Side-chain changes in a minibinder against a bacterial phytanoyl-CoA dioxygenase family protein

Target: MTPSAVGTSMCNSGISTFAVVGERERSTCYLFTAWRLSCSLTRRDNESTRKAHKRGVGMSSQLLRAITQQEIEAFHRDGAVLIKGVLPEEWLEKLRQGMEYANDNPDGMSGGMEAVLRIDQFPADRAPDLADVIRSSPIAEVVGTALGTPVRFYMDQMFYKPAGMIFPTPWHQDTCYYNVDGHDLIRAWVCVDPVPRGASLEVVRGSHRWNVTYRPVVGRQPEDDPEGYAQAEAAFEAGEPVIGPESHGQWSYADGFLDPELPLTPDIEGNKESFDVLGWDYEPGDVLLFHGHILHGATGGIELPHPRRAHASMWAGPDIHYVHRKGQVVPDPAALYPLKPKTGQPLADFPEVFPVAWSP

Starting binder: MTKEERLAYLRDLISRLENDEEVTKSELYKAADEYLKMPEDKEIKMVMKELLIALIKRGKKDGKYRDDFYDISQIVIY

The two are predicted to dock like this:
């Protein structure tokens, strides 16, 4: 049967990762409540002028220009759109400083191979400038305007790549990695460096409408560790967070299991001419929006003389609900709090953790 | 393996890939396993990055090792 409840490692990275995610929950009960509560108290939710200007041409907006109807339509039709030149320099500087701070101050939610890629989960929880970006920047307005709904902040990530070769990103959808599902899930990808086409993300146009959830490509296959999967499955059946094996006090995508009931992702990279692939040249100040169900990836293999520092935030419209997944491979942000969400519960049931960040 | 043996193992795979020679999936998985035993060592990290680059270059050159690159990068990057 199961060895001790993951306690055999007795990891001292400052994390009790097997029951909860991140050090902050164990030692900072008041802080986690205060952080998310601060998000719910942002002036965006209560600005009385928003109803007059939110769907207009940016009269009270912090954006450098209004988002066009054509850009909104492109997002819904294609599943992704590059919104060019909308973020003010002051917010790019906050992103820059916040990502450098997070990169210099890793914690148990920091992973990756830092010579190639630093991956941070929830960096806004520890980097004040990134928290400011979530709470106060116009990114929430970009997201909400494109969706046409109020939006809640779900979680954020940092993908920090040093100068050199940009490594390929395998093709995938986002929703199958996370504990949410529904139609109105959107990722905002913002980079503080210029990124030529080929080194930026590509998408399969319209794939967000295929109505298929594909198996994630990063994570362990159940066949490779059947006993570990049985333990994960038991946690799933009990309605508890599914936690991957310990990775020496540092979380890793490879610590979780893939859901064997999901179909395999098509081989888009090997058959690109058979798919309608979109890609862009990216400049700082742009916001790349893509739907949570869209197939996306990056061919990579391009040398950059500078870093590629990207902040990716995930936002949820009203129809987004919590999902326990058999193949959980990414930490559940709800697990950082004393919550017991059940599959099917709307995020609105937990407004202190998932606050409304922007409303039309 | 010792640090020196790990470096030699990784460098042999890199040399074979760069000279259009073949490597096996088993050899690549062993490289990843040995890397994970010393992932914070600067030299081991550098040489592992070079192995991943060699796989990427082979994929671009002759279409080989693309799936192996994803499999290994899942272990050592993600």

The site was made mostly of target loops. Binder helices 3 and 4 covered a hydrophobic patch formed by the target's Met113, Val116, Leu117, Met165, Phe167, Pro168 and Pro170, with the acidic Glu114 and Asp267 at its edges. All structures and outcomes here were computed, and none has been confirmed by experiment.

The first variant made M48L, L52F and I56Y in helix 3. Met48 had touched the target's Met113, Leu52 its Phe167, and Ile56 its Met165, Phe167 and Pro168. It was a far poorer predicted binder than the start. Leu48 and Phe52 kept those partners, but Tyr56 left Phe167 for the target's Gly300 and Gly301, and the binder shifted. Two new rings may have crowded the patch.

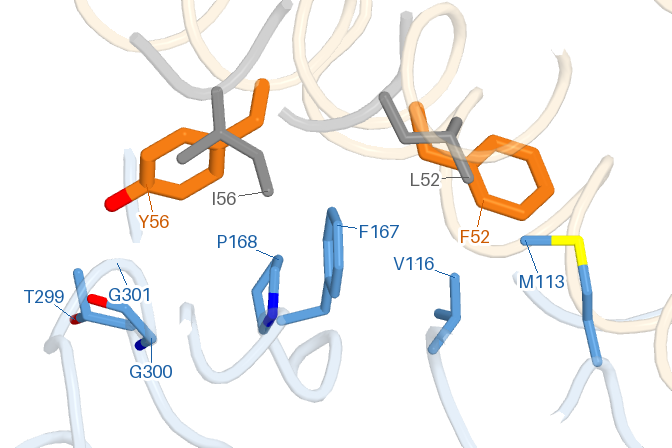
I56Y and L52F near the target's Phe167, Pro168 and Gly300, with old side chains gray, new ones orange and target residues blue. In every panel, a dashed line is a polar contact in that particular model; the discussion ignores those that don't recur across predictions.

Next, I56H was paired with Y78W at the binder's C-terminus, where Tyr78 lay against the target's Leu117 and Ile119. The result was a poorer predicted binder. Trp78 reached further, to target residues including Phe159 and Pro170, but His56 kept only Met165 and the binder moved. Histidine may fit this nonpolar surface badly.

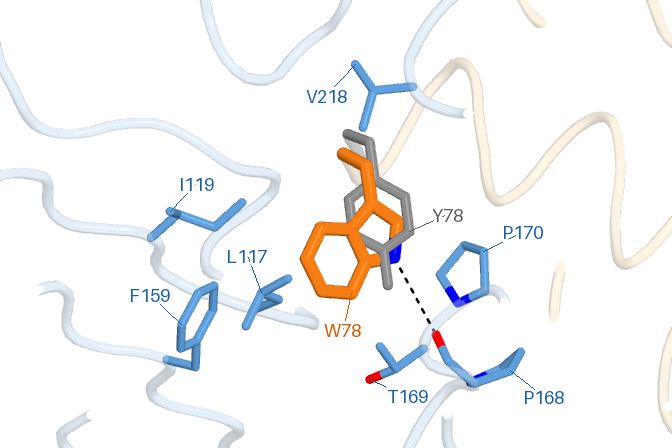
Y78W among the target's Leu117, Ile119, Phe159 and Pro170.

K45E replaced a lysine salt-bridged to the target's Glu114, and D71S replaced a helix 4 aspartate with no steady contact. This was a better predicted binder and became the best design so far. Glu45, despite the like charge nearby, hydrogen-bonded to the target backbone at Glu114 and Ala115, while Ser71 did so at Gly219. The binder shifted, bringing helix 2 against the target's Arg220 and Asp224. The new backbone bonds plausibly outweighed the lost salt bridge.

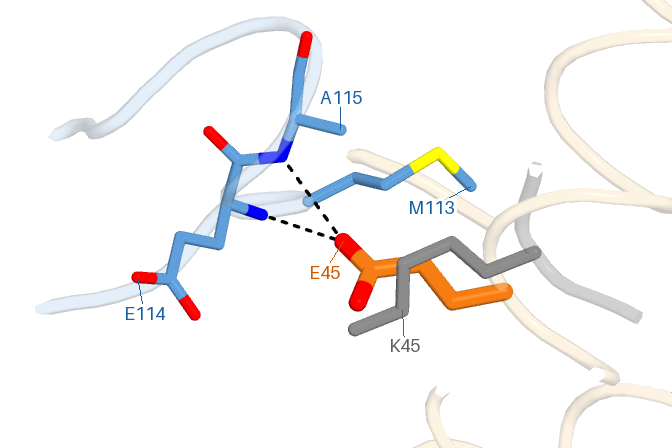
K45E beside the target's Met113, Glu114 and Ala115.

On that design, E45R, L52W and K60P altered the new glutamate, a leucine touching the target's Met113 and Phe167, and a lysine bonded to its Gly301 backbone. A far poorer predicted binder resulted. Arg45 traded the backbone bonds for a salt bridge with Glu114, Trp52 kept the leucine's partners, and Pro60 had no steady contact. Proline tends to disrupt helices, but any of the three changes could have contributed.

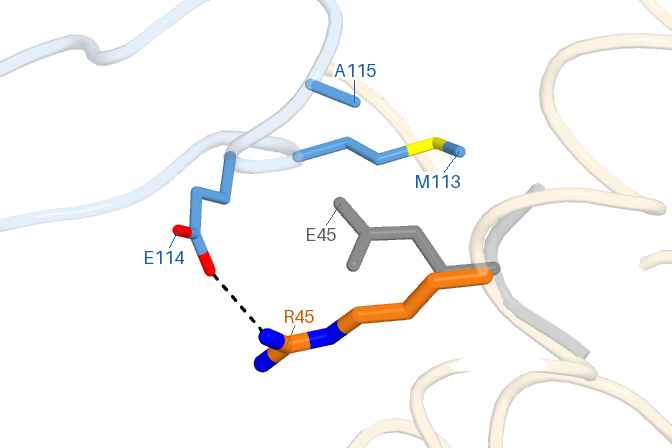
E45R beside the target's Met113, Glu114 and Ala115.

K25E and I77V followed. Lys25 had formed a salt bridge with the target's Asp224, and Ile77 had touched its Gly112, Met113, Leu117 and Phe167. The variant was a comparable predicted binder and was not kept. The binder shifted, helix 2 lost its hold on Arg220 and Asp224, and Val77 settled against Met113, Val116 and Leu117. The helix 2 contacts therefore looked dispensable.

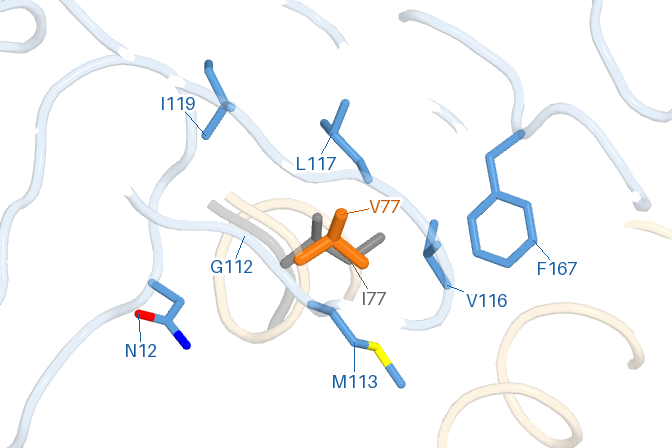
I77V near the target's Met113, Val116, Leu117 and Phe167.

F69L and V76I changed helix 4, where Phe69 rested on the target's Phe167 and Pro168 and Val76 on its Met113. Together they gave a poorer predicted binder. Ile76 still touched Met113, but Leu69 reached only Pro168, and the binder's Ile77 also lost Phe167. Reduced cover of that ring was a likely cost.

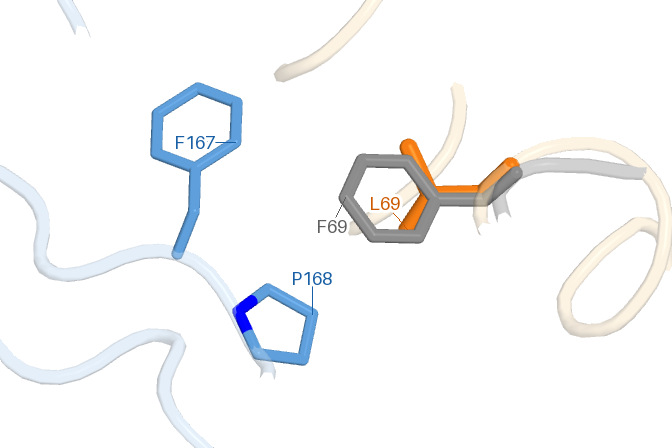
F69L beside the target's Phe167 and Pro168.

F69L recurred with Y29F and E45S. Tyr29 had touched the target's Arg220 and hydrogen-bonded to its Asp224, while Glu45 held the Glu114 and Ala115 backbone. This too was a poorer predicted binder. Phe29 stayed in place without the hydrogen bond, Ser45 only grazed the target's Met113, and Leu69 again missed Phe167. The shorter side chains at 45 and 69 probably lacked reach.

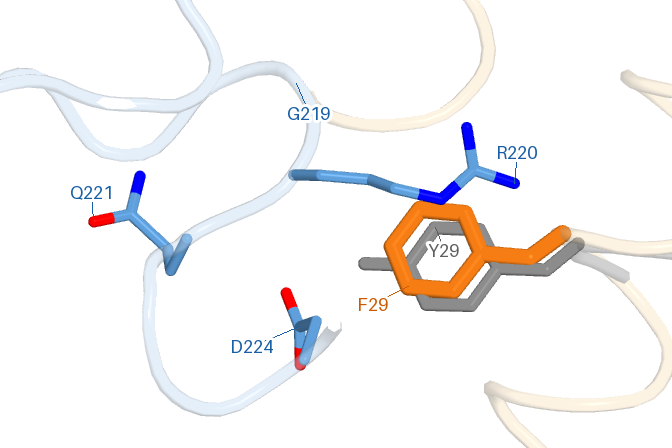
Y29F beside the target's Arg220 and Asp224.

Y29F was then combined with P39K, in a binder loop without steady target contact, and I56T, at the isoleucine on the target's Met165, Phe167 and Pro168. The combination was a better predicted binder, and all three changes entered the best design so far. Phe29 still lay against the target's Arg220 and Asp224, Lys39 stayed clear, and Thr56 kept Met165 and Pro168. A small branched residue may suit position 56, but contacts were lost overall and did not explain the gain.

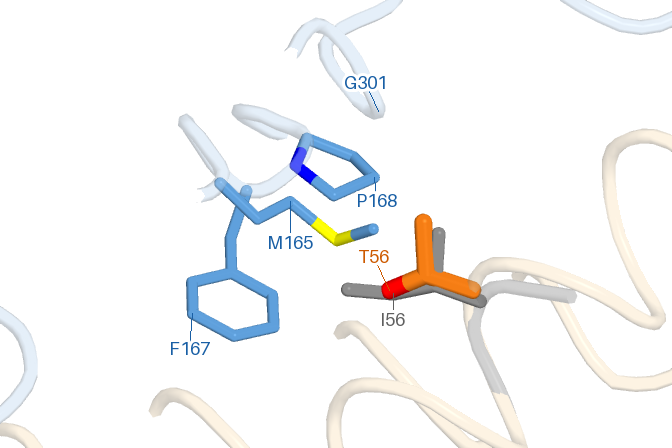
I56T near the target's Met165, Phe167 and Pro168.

M48F, F69I and Y70A replaced residues touching, respectively, the target's Met113, its Phe167 and Pro168, and its Pro170. The variant was a poorer predicted binder than the best design so far. Phe48 and Ala70 kept their partners, but Ile69, like leucine, missed Phe167. The binder's Leu52 and Ile77 lost Met113, possibly because of the bulkier Phe48.

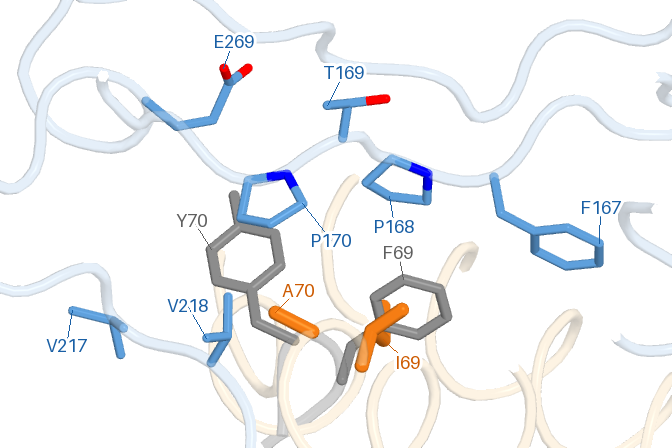
Y70A and F69I near the target's Phe167, Pro168 and Pro170.

Y35R, I75V and Y78W came next. Tyr35 had only brushed the target's Met113, Ile75 had touched its Arg220, and Tyr78 its Ile15, Thr17, Leu117 and Ile119. This proved neither a better nor a poorer predicted binder and was set aside. Arg35 met Met113, Val75 left Arg220, and Trp78 lay against Ile119 and the target's Phe159. Gains and losses may have balanced.

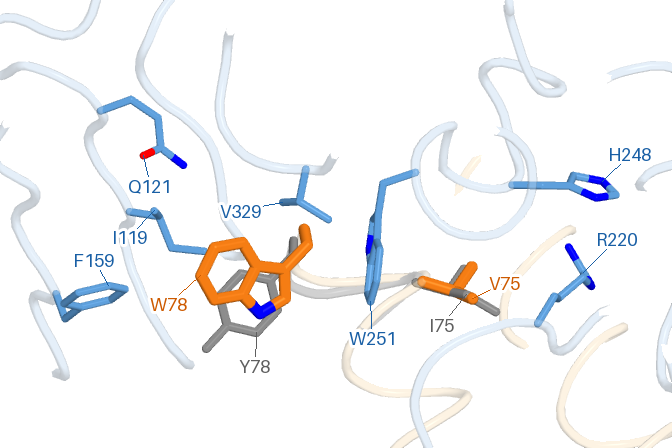
Y78W and I75V near the target's Ile119, Phe159, Arg220 and His248.

K39G changed the noncontacting loop lysine, and K49E a helix 3 lysine that touched the target's Val116 and hydrogen-bonded to its Ala115 backbone. The pair made a poorer predicted binder. Gly39 remained out of contact, and Glu49 kept only Val116. Glutamate cannot donate lysine's hydrogen bond, a likely cause, although glycine may also have loosened the loop.

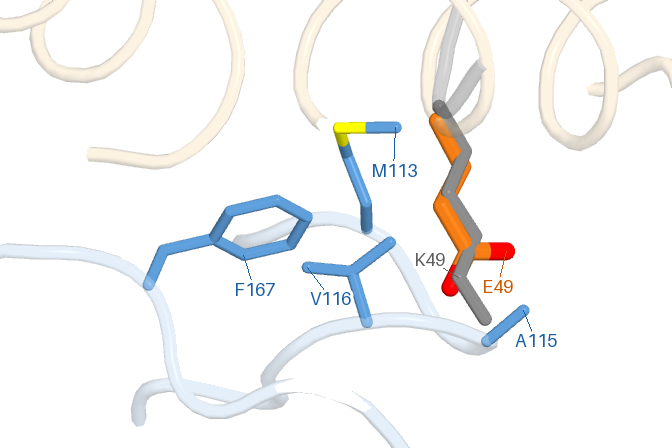
K49E near the target's Ala115 and Val116.

R66M replaced an arginine salt-bridged to the target's Asp267, and I77M an isoleucine on its Met113, Val116 and Leu117. The outcome was a similar predicted binder, which was not adopted. Met66 moved to the target's Pro168, and Met77 exchanged Met113 for Phe167. Either the salt bridge mattered little or the new nonpolar contacts compensated.

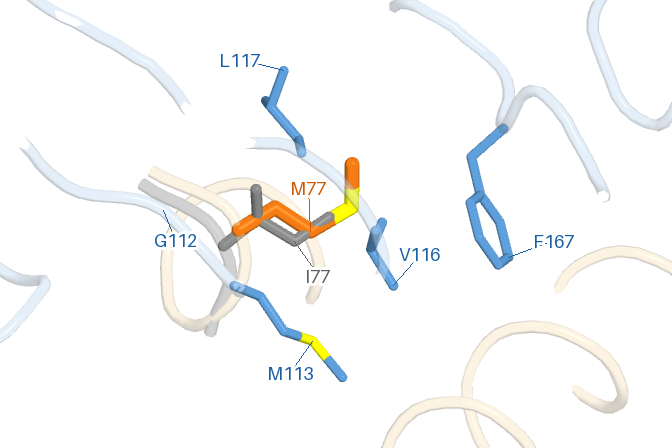
I77M among the target's Met113, Val116, Leu117 and Phe167.

F29M altered the ring on the target's Arg220 and Asp224, and L52D the leucine on its Met113 and Phe167. This variant was a far poorer predicted binder. It could not be placed reliably on the target, so its contacts were unknown. Asp52 was the likelier cause, since burying a charge against hydrophobic residues is costly and helix 2 had seemed dispensable.

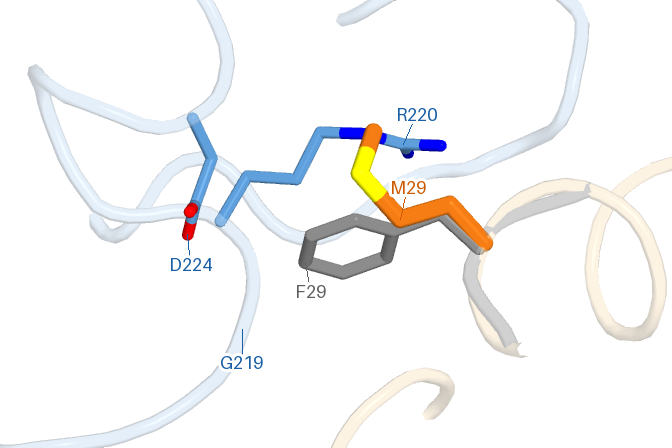
F29M near the target's Arg220 and Asp224, with the variant laid onto the earlier design's pose.

Y70T replaced the tyrosine on the target's Pro170, while Y78W again replaced the one on its Leu117 and Ile119. They yielded much the same predicted binder, and neither was retained. Thr70 kept Pro170, and Trp78 added the target's Phe159 and Trp251 but lost Ile15 and Thr17. Tryptophan again seemed tolerable, casting suspicion on His56 in the second variant.

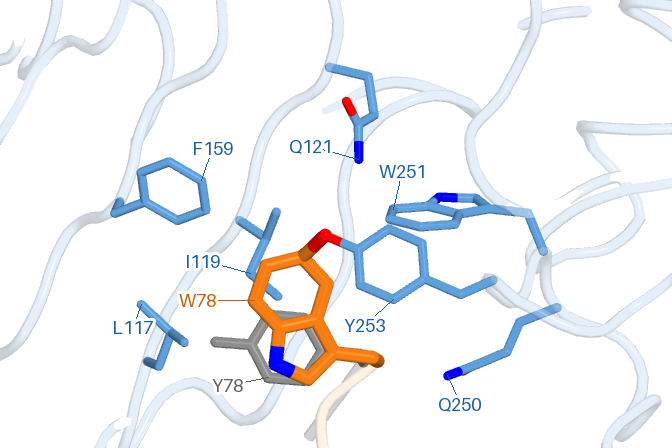
Y78W among the target's Leu117, Ile119, Phe159 and Trp251.

K49M, F69W and S71E changed the lysine bonded to the target's Ala115, the ring on its Phe167 and Pro168, and the serine bonded to its Gly219. The predicted binder was poorer. All three new side chains kept their neighbors, but both hydrogen bonds to the target backbone disappeared. That loss offered the simplest explanation, though Trp69 may also have been too large.

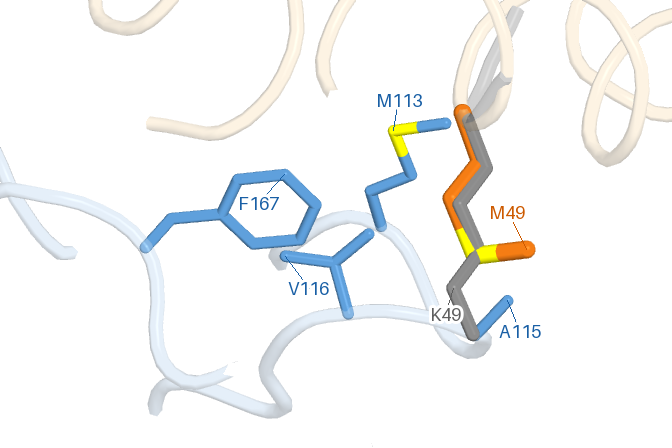
K49M near the target's Ala115 and Val116.

I53M and F69G replaced an isoleucine on the target's Met165 and Phe167 and the phenylalanine on its Phe167 and Pro168. Again the variant was a poorer predicted binder. Met53 preserved the isoleucine's contacts, whereas Gly69 made no steady ones. Glycine probably uncovered the patch and may have weakened helix 4.

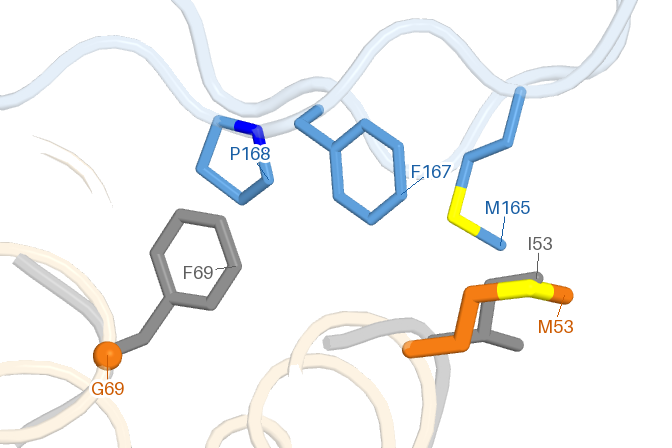
I53M and F69G near the target's Met165, Phe167 and Pro168.

K60H and S71T changed residues hydrogen-bonded to the target backbone at Gly301 and Gly219, respectively. The variant was about as good a predicted binder, so the best design so far stood. His60 touched Gly301 without the bond, while Thr71 kept the bond to Gly219. Threonine's hydroxyl apparently did serine's job, and the Gly301 bond seemed expendable.

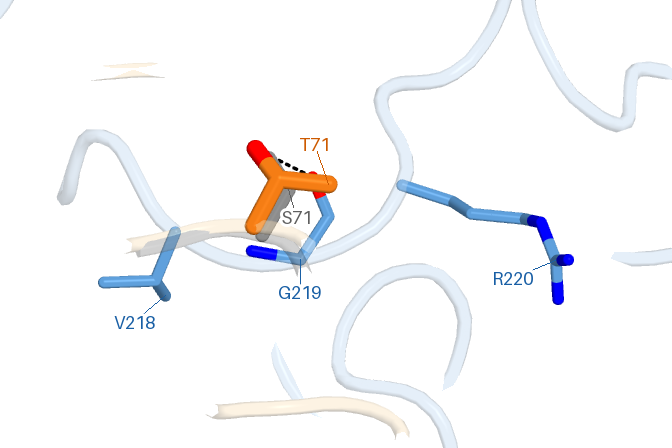
S71T beside the target's Val218, Gly219 and Arg220.

The best design overall carried Y29F, P39K, K45E, I56T and D71S. It was a far better predicted binder than the start, with a confidently modelled interface.

Final binder: MTKEERLAYLRDLISRLENDEEVTKSELFKAADEYLKMKEDKEIEMVMKELLIALTKRGKKDGKYRDDFYSISQIVIY

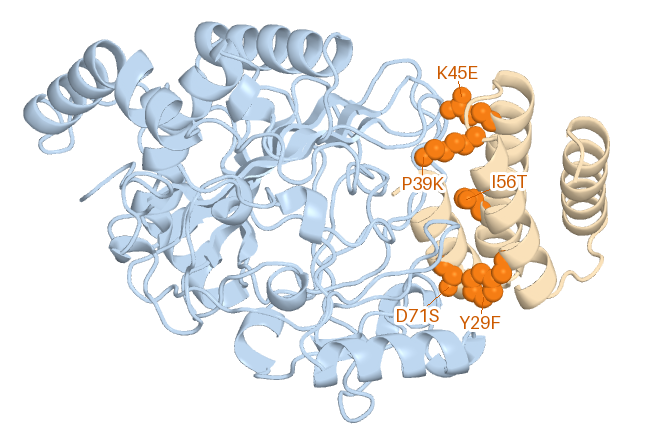
The final complex, with the target pale blue, the binder pale orange and side chains that differ from the start as orange spheres.

Because changes always came in groups, each position's preference is an inference. The predictions favor covering the target's Met113, Met165, Phe167 and Pro168 with moderately sized, mostly nonpolar side chains: the binder's Met48, Leu52, Ile53, Thr56 and Phe69. Every variant that replaced Phe69 was a poorer predicted binder. Around this patch, they favor hydrogen bonds to the target backbone, from Glu45 to Glu114 and Ala115, from Lys49 to Ala115, and from serine or threonine at 71 to Gly219.

The binder's C-terminus appeared more forgiving, accepting valine, isoleucine or methionine at 77 and tyrosine or tryptophan at 78 beside the target's Leu117 and Ile119. The salt bridges from the binder's Lys25 and Arg66 could each be lost without an evident predicted penalty. The predictions argue against a charge or an aromatic ring at binder position 52, a ring at 56, proline at 60, and giving up the backbone hydrogen bonds at 45 for a salt bridge with the target's Glu114.